# Nanobody substitutions against dihydrofolate synthase

Target, dihydrofolate synthase from Euryarchaeota: MTSPSVVLLGMSRKADLKATLEPVVSAFSEGDRFPRVVLTEPKSGRNPAVSVDELSEVMRSMGVRQPTTIEKAPERAFEMAGGLAREIDAELLVIGSVYLVGDLLEYVVERNGLELWDELMAH

Starting nanobody binder, numbered sequentially: QVQLQESGGGLVQAGGSLRLSCAASGSISSIKLIGWYRQAPGKEREQVAGILGRRILIYADSVKGRFTISRDNDTVYLQMNSLKPEDTAVYYCAAYRDLSLYLGGNADYWGQGTQVTVSS

Structure prediction before any mutation:
């Protein structure tokens, strides 16, 4: 039995966004269930983030029909995606820019382990 | 002290697959993140994938859809499919007690690396 996944996706601008996302979107279809996707905009990098509207449009152009959740603020996006992952006992996949990961890790370190983080990171 | 032992590297033709393993031992209860880096000749070391805690999976966009990270107890795996010559590199396992090191490309503990070579 394959558990569902929750995906938190945020990207910095790339020369070929579609080519970068194509393997990611393909992977979404290979499991038993399409993941729940939360789109966000990394804020730590010097390059502008790809807007959530553009991410959504590119994914739709590749055949993604499932609704995606939009939350531009990375901290709120992580809380939302982490909460969904906990609720359905799913893995949380953080995909995209190293700056998205940086935003989330900085938030965790600064807040000294929020309750949600403790639950998701518990052993 | 934490020790990380990589295995599973080798030579493979483009389009092929390899599975890397990283066995962690020692004082591992305080480790928050275990991940993979790679370094190709003449290039900077770059982050590939990581597991934060038990269920947060992190992927560089260049590898998601082709690479899958997973964990079984104290061993972390990197399944690498659809390999390309551009994936040729030494792959390093890294472990983090201090998450602030992540952005700087450093880690508290490093493995010795395993060579992956993808021929065309």
């Amino acid at each position: 039995m394959t558990s569902p996944s929750v995906v938190l996706l945020g990207m910095s601008r790339k020369a070929d966004l579609k080519a970068t996302l194509e393997p990611v979107v393909s992977a979404f279809s290979e499991g038993d269930r399409f993941p729940r996707v939360v789109l966000t905009e990394p804020k730590s990098g010097r390059n502008p983030a790809v807007s959530v509207d553009e991410l959504s449009e590119v994914m739709r152009s590749m055949g993604v029909r499932q609704p995606t959740t939009i939350e531009k603020a990375p901290e709120r996006a992580f809380e939302m995606a982490g909460g969904l992952a906990r609720e359905i006992d799913a893995e949380l996949l953080v995909i995209g820019s190293v700056y998205l990961v940086g935003d989330l890790l900085e938030y965790v370190v600064e807040r000294n382990g929020l309750e949600l983080w403790d639950e998701l990171m518990a052993h | 002290q934490v020790q990380l032992q990589e295995s599973g590297g080798g030579l493979v033709q483009a389009g092929g697959s390899l599975r890397l393993s990283c066995a962690a031992s020692g004082s591992i209860s305080s480790i928050k993140l275990i991940g993979w880096y790679r370094q190709a000749p003449g290039k900077e070391r770059e982050q590939v994938a990581g597991i934060l805690g038990r269920r947060i999976l992190i992927y560089a966009d260049s590898v998601k859809g082709r690479f899958t990270i997973s964990r079984d107890n104290d061993t972390v795996y990197l399944q690498m499919n659809s390999l390309k010559p551009e994936d040729t590199a030494v792959y390093y396992c890294a472990a983090y007690r201090d998450l602030s090191l992540y952005l700087g490309g450093n880690a508290d503990y490093w493995g010795q690396g395993t060579q992956v070579t993808v021929s065309s």

All structures and outcomes are computed predictions, so real binding may differ.

## p.Ile56Pro and p.Tyr59Phe

Q: Do these binder substitutions undermine the template, meaning the best design so far?

A: Yes, predicted binding falls sharply. Binder Ile56 touches target Leu92, Trp117 and Leu120, while binder Tyr59 forms backbone hydrogen bonds with target Val94 and Gly96. The mutant cannot be placed reliably. Proline may distort this CDR2 strand.

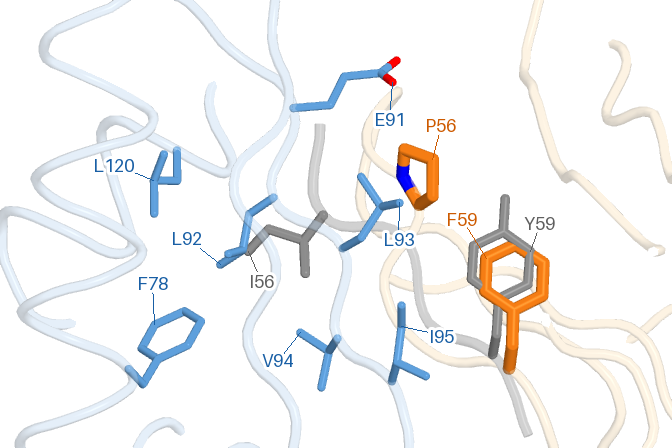
p.Ile56Pro and p.Tyr59Phe overlaid on the template pose near target Leu92 and Val94, with old side chains gray, new ones orange and target residues blue. Throughout, dashed lines are the polar contacts of just the one model drawn; the text goes by what most predictions agree on, which may be fewer bonds.

## p.Ile56Phe and p.Tyr102Phe

Q: Does this mutant attach better?

A: No, it is predicted to attach far less well, with no dependable pose. Phenylalanine may crowd position 56, while binder residue 102 loses its hydroxyl beside target Val101 and Leu105.

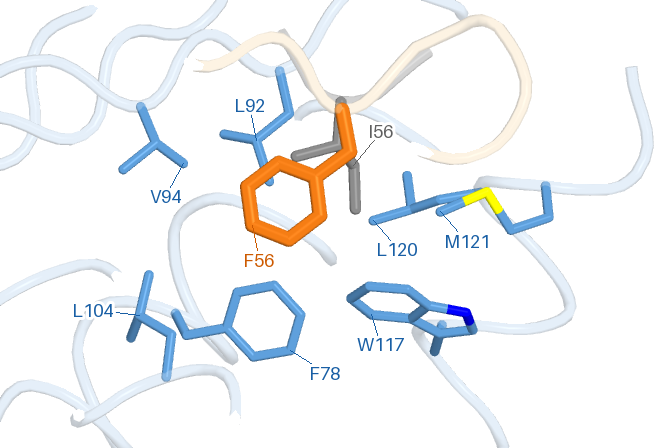
p.Ile56Phe near target Leu92 and Trp117.

## p.Lys32Trp, p.Arg54Thr and p.Ile58Lys

Q: What is the net effect on binding?

A: A large predicted loss, with uncertain placement. Binder Lys32, Arg54 and Ile58 originally lie by target Met121, His123 and Val101, respectively. A charge beside hydrophobic Val101 is one possible cause.

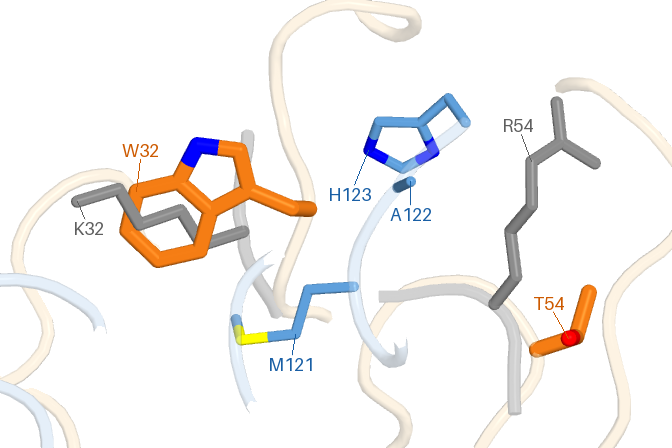
p.Lys32Trp and p.Arg54Thr overlaid on the template pose near target Met121 and His123.

## p.Ser100Arg and p.Tyr102Trp

Q: Does this pair undermine the template?

A: No, it improves predicted binding, and both substitutions carry forward. In CDR3, binder Trp102 keeps tyrosine's contacts with target Val101 and Leu105 and adds Val98. Binder Arg100 finds no stable partner, so the larger ring is the likelier contributor.

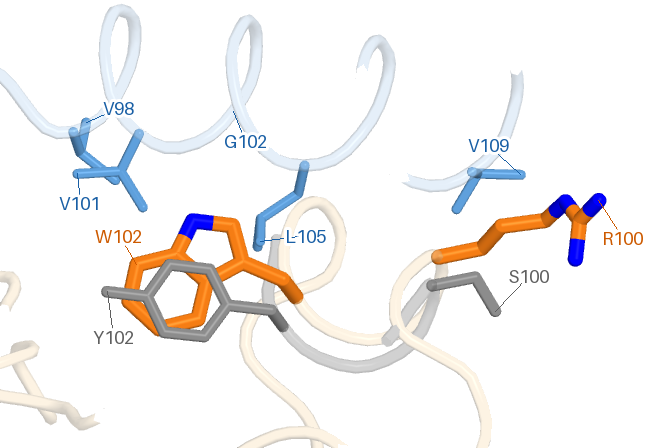
p.Tyr102Trp and p.Ser100Arg near target Val98, Val101 and Leu105.

## p.Arg55Lys and p.Leu57Pro

Q: Does the binder now attach better?

A: No, expected binding is far weaker and the pose is unresolved. Template Arg55 forms a salt bridge with target Asp89, and template Leu57 pairs with the backbone of target Leu92 and Val94. Proline lacks an amide hydrogen and probably disrupts that pairing.

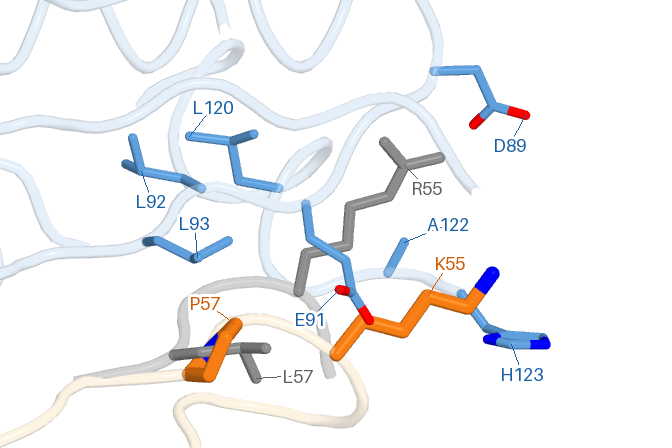
p.Arg55Lys and p.Leu57Pro overlaid on the template pose near target Asp89 and Leu92.

## p.Trp102Tyr and p.Asp108Ser

Q: What is this pair's net effect?

A: A predicted loss. Returning to tyrosine gives up target Val98, while binder position 108 has no lasting contact either way. This again suggests that tryptophan's reach matters.

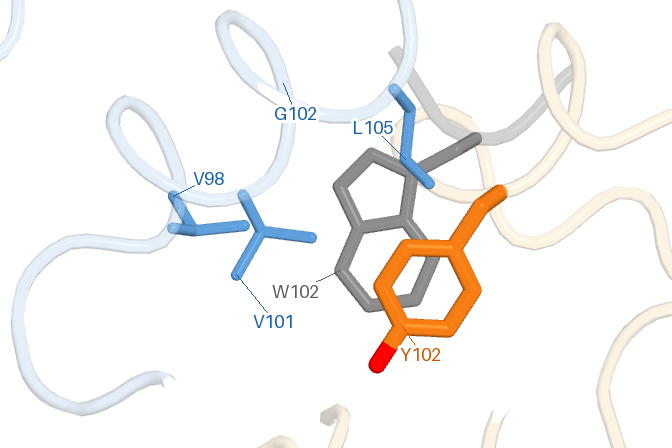
p.Trp102Tyr near target Val98, Val101 and Leu105.

## p.Arg55Val

Q: Does this substitution undermine the template?

A: No, it strengthens predicted binding and joins the template. Binder Val55 settles against hydrophobic target Leu92, Trp117 and Leu120, and the pose shifts. Binder Arg54 inherits the salt bridge to target Asp89, and binder Ile56 now pairs with target Leu92 and Val94. The strand appears to slide by one residue.

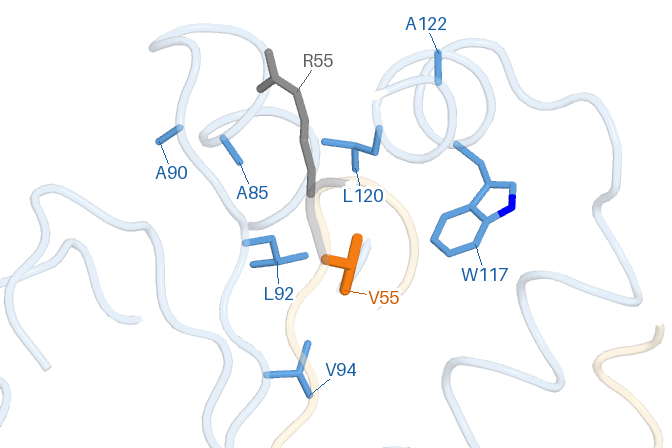
p.Arg55Val near target Leu92, Trp117 and Leu120.

## p.Ile56Thr, p.Tyr59Val and p.Asp108Asn

Q: Does this mutant attach better?

A: Yes, far better in the prediction, and it becomes the template. Binder Thr56 keeps the backbone pairing but sheds packing against target Glu91 and Leu93. Binder Val59 meets target Ser97 and Val98, where tyrosine meets Val98 and Val101. Binder Asn108 has no steady partner. Compact, strand-favoring residues may suit the shifted pose, though no substitution is isolated.

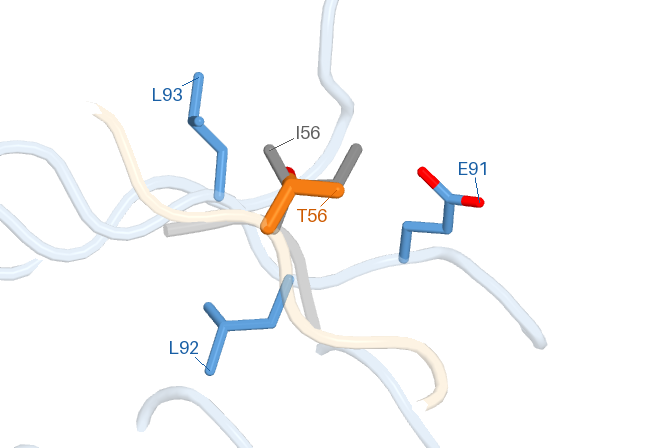
p.Ile56Thr near target Glu91, Leu92 and Leu93.

## p.Arg54Tyr and p.Val59Tyr

Q: What is the net effect on binding?

A: A large predicted loss. Binder Tyr54 forfeits the salt bridge to target Asp89, and binder Tyr59 trades target Ser97 and Val98 for Val101. Either could be responsible.

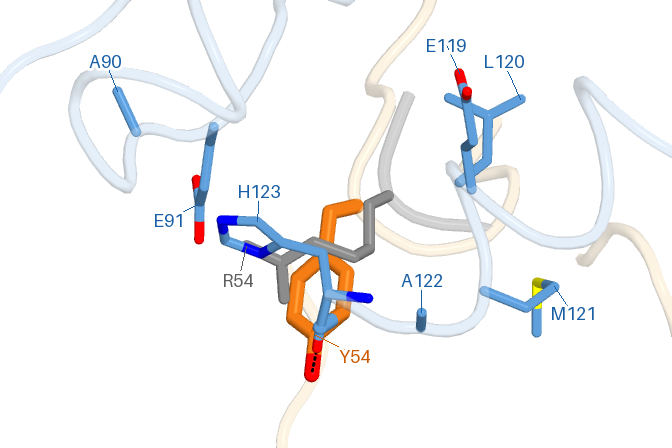
p.Arg54Tyr near target Leu120 and His123.

## p.Gly53Met

Q: Does methionine here undermine the template?

A: Yes, modelled binding weakens. Binder Met53 rests against target Met121, which glycine only grazes, while binder Val59 loses target Ser97. These contacts do not clearly explain the decline.

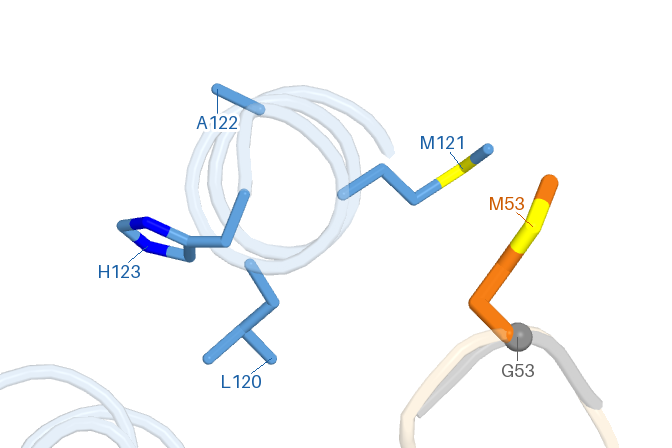
p.Gly53Met near target Met121 and His123.

## p.Gly53Asp, p.Ile58Thr and p.Leu103Gln

Q: Does the binder attach better afterward?

A: No, it is expected to attach far less well. Binder Asp53 approaches the like charge of target Asp118, and the salt bridge to target Asp89 disappears. Binder Thr58 keeps its backbone bonds, but Gln103 loses leucine's packing against target Val98, Tyr99 and Gly102. Repulsion and lost packing may both contribute.

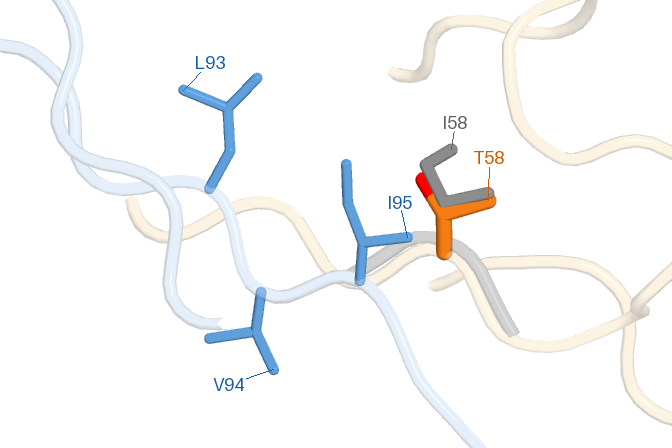
p.Ile58Thr near target Leu93, Val94 and Ile95.

## p.Arg54Ser and p.Leu99Ser

Q: What net effect do two serines have?

A: A large computed loss. Binder Ser54 loses target Asp89, and binder Ser99 only brushes target Leu105, whereas leucine covers Leu105 and Val109. Serine seems too short for either role.

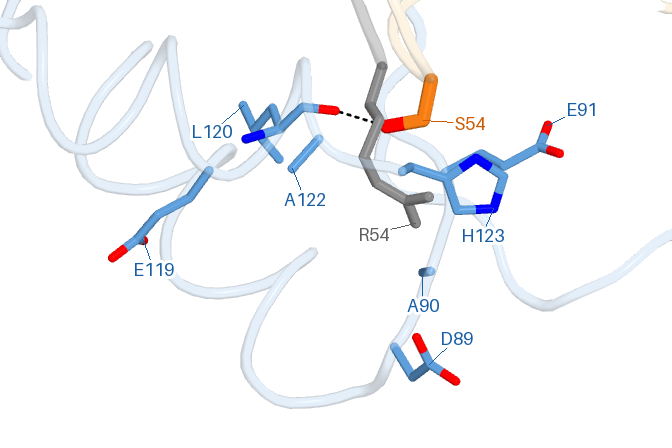
p.Arg54Ser near target Asp89 and Leu120.

## p.Val55Arg, p.Thr56Ile and p.Arg100Ser

Q: Does restoring these starting residues undermine the template?

A: Yes, predicted binding drops steeply, and no credible pose emerges. Template Val55 touches target Leu92 and Met121, while template Thr56 pairs through its backbone and Arg100 is peripheral. Arginine at 55 may oppose the shifted strand alignment.

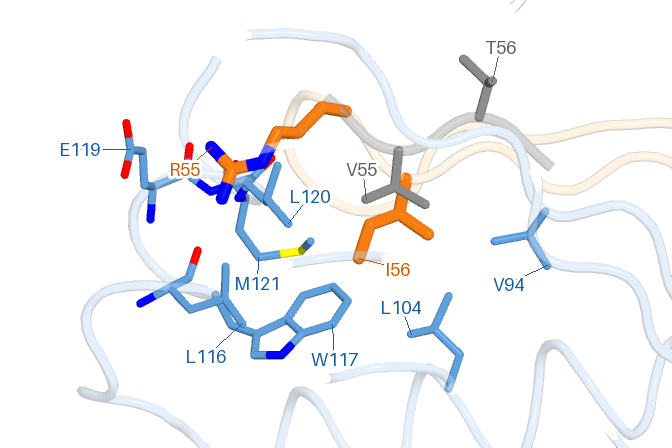
p.Val55Arg and p.Thr56Ile overlaid on the template pose near target Val94, Trp117 and Met121.

## p.Arg54Glu and p.Leu57Val

Q: Does this mutant attach better?

A: No, far less well by prediction, and its position is uncertain. Binder Glu54 could repel target Asp89, and valine may fall short of leucine's contacts with target Val94 and Val101.

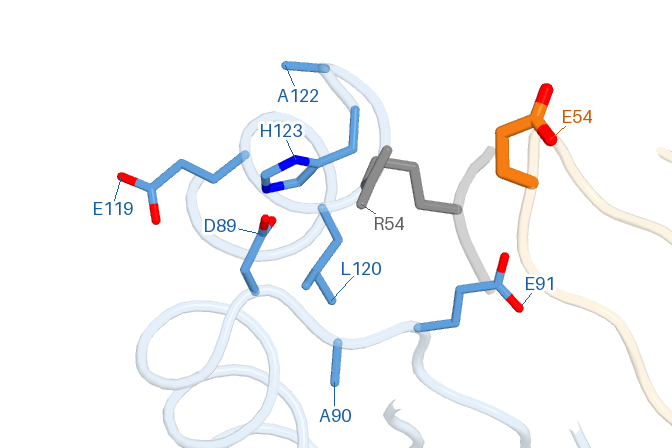
p.Arg54Glu near target Asp89 and Glu91.

## p.Arg100Ser and p.Leu103Phe

Q: What is this pair's net effect?

A: A predicted loss. Binder Phe103 keeps target Gly102 but exchanges Val98 and Tyr99 for Glu106, and binder Trp102 also loses target Val98. Position 100 makes little contact either way, so the bulky ring may be displacing CDR3.

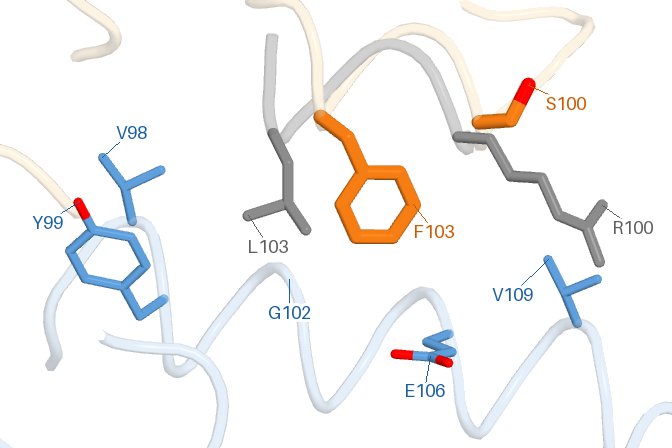
p.Leu103Phe and p.Arg100Ser near target Val98, Gly102 and Glu106.

## p.Leu57Phe

Q: Does phenylalanine here undermine the template?

A: No, predicted binding keeps pace, though the template retains leucine. Both side chains touch target Val94 and Val101, suggesting room for a ring without benefit from it.

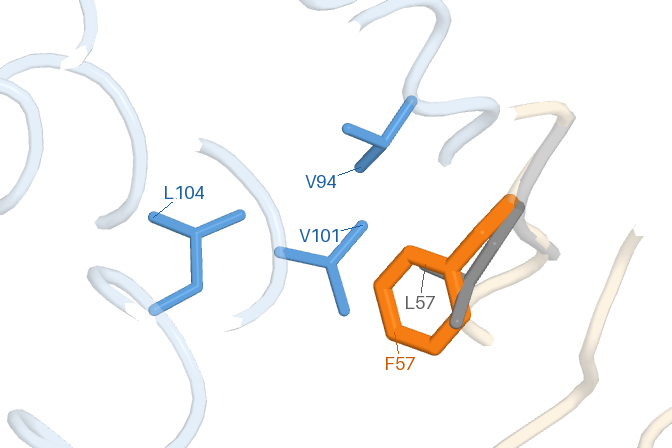
p.Leu57Phe near target Val94 and Val101.

## p.Leu33Met, p.Leu52Trp and p.Leu103Ile

Q: Does the binder attach better with these?

A: No, modelled attachment is far poorer. Binder Trp52 adds target Leu105 and Trp117, but binder Met33 loses target Leu105, and binder Ile103 leaves target Val98, Tyr99 and Gly102. A backbone bond to target Gly96 also goes. Shape seems to matter beyond hydrophobicity.

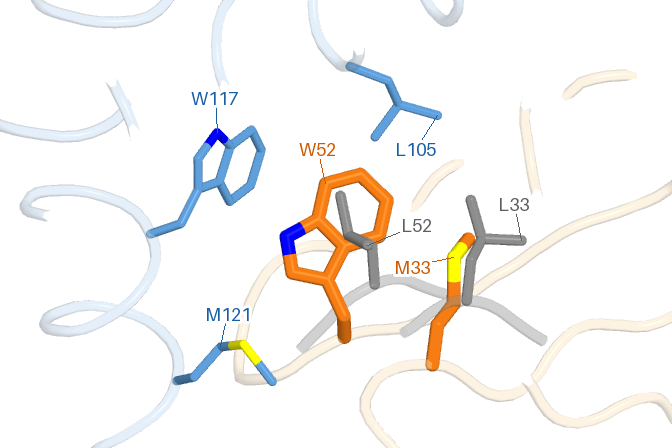
p.Leu52Trp and p.Leu33Met near target Leu105, Trp117 and Met121.

## p.Leu33Glu and p.Leu99Asp

Q: What is the net effect on binding?

A: A large predicted loss, without a trustworthy pose. Both template leucines touch target Leu105, and the one at 99 also reaches Val109. Burying carboxylates against this nonpolar helix face is probably costly.

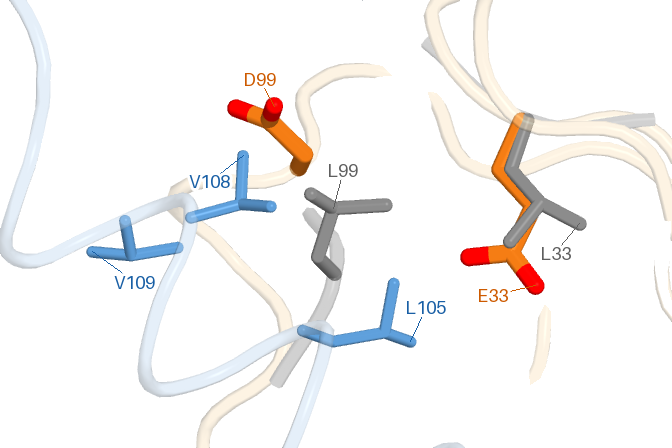
p.Leu99Asp and p.Leu33Glu overlaid on the template pose near target Leu105 and Val109.

## What this target wants from a binder

The best design carries p.Arg55Val, p.Ile56Thr, p.Tyr59Val, p.Ser100Arg, p.Tyr102Trp and p.Asp108Asn. Its interface is confidently modelled, and it is predicted to bind far better than the start.

Final sequence: QVQLQESGGGLVQAGGSLRLSCAASGSISSIKLIGWYRQAPGKEREQVAGILGRVTLIVADSVKGRFTISRDNDTVYLQMNSLKPEDTAVYYCAAYRDLRLWLGGNANYWGQGTQVTVSS

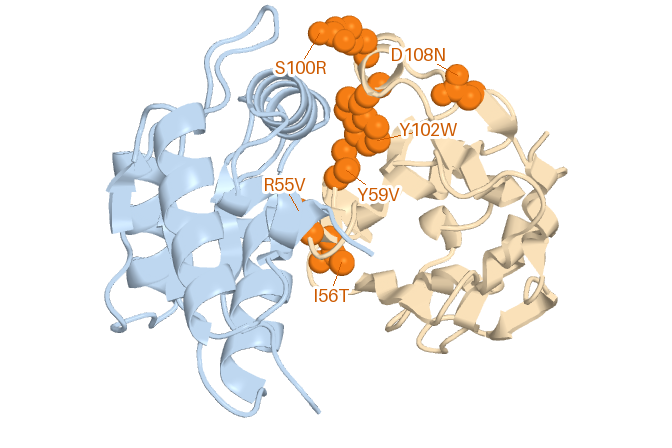
The final complex, with the target pale blue, the binder pale orange and side chains that differ from the start as orange spheres.

The predictions favor a CDR2 strand whose positions 54, 56 and 58 pair with the backbone of target Leu92, Val94 and Gly96. The preferred side chains are arginine at 54 facing target Asp89, valine at 55, leucine or phenylalanine at 57, and compact threonine and valine together at 56 and 59.

Along the target helix from Val98 to Val109, they favor binder Trp102 with leucines at 33, 99 and 103. They disfavor mutants with proline in the strand, replacements for binder Gly53 or Arg54, acids near target aspartates, or polar residues against the helix. Most of these preferences are inferred from combined substitutions.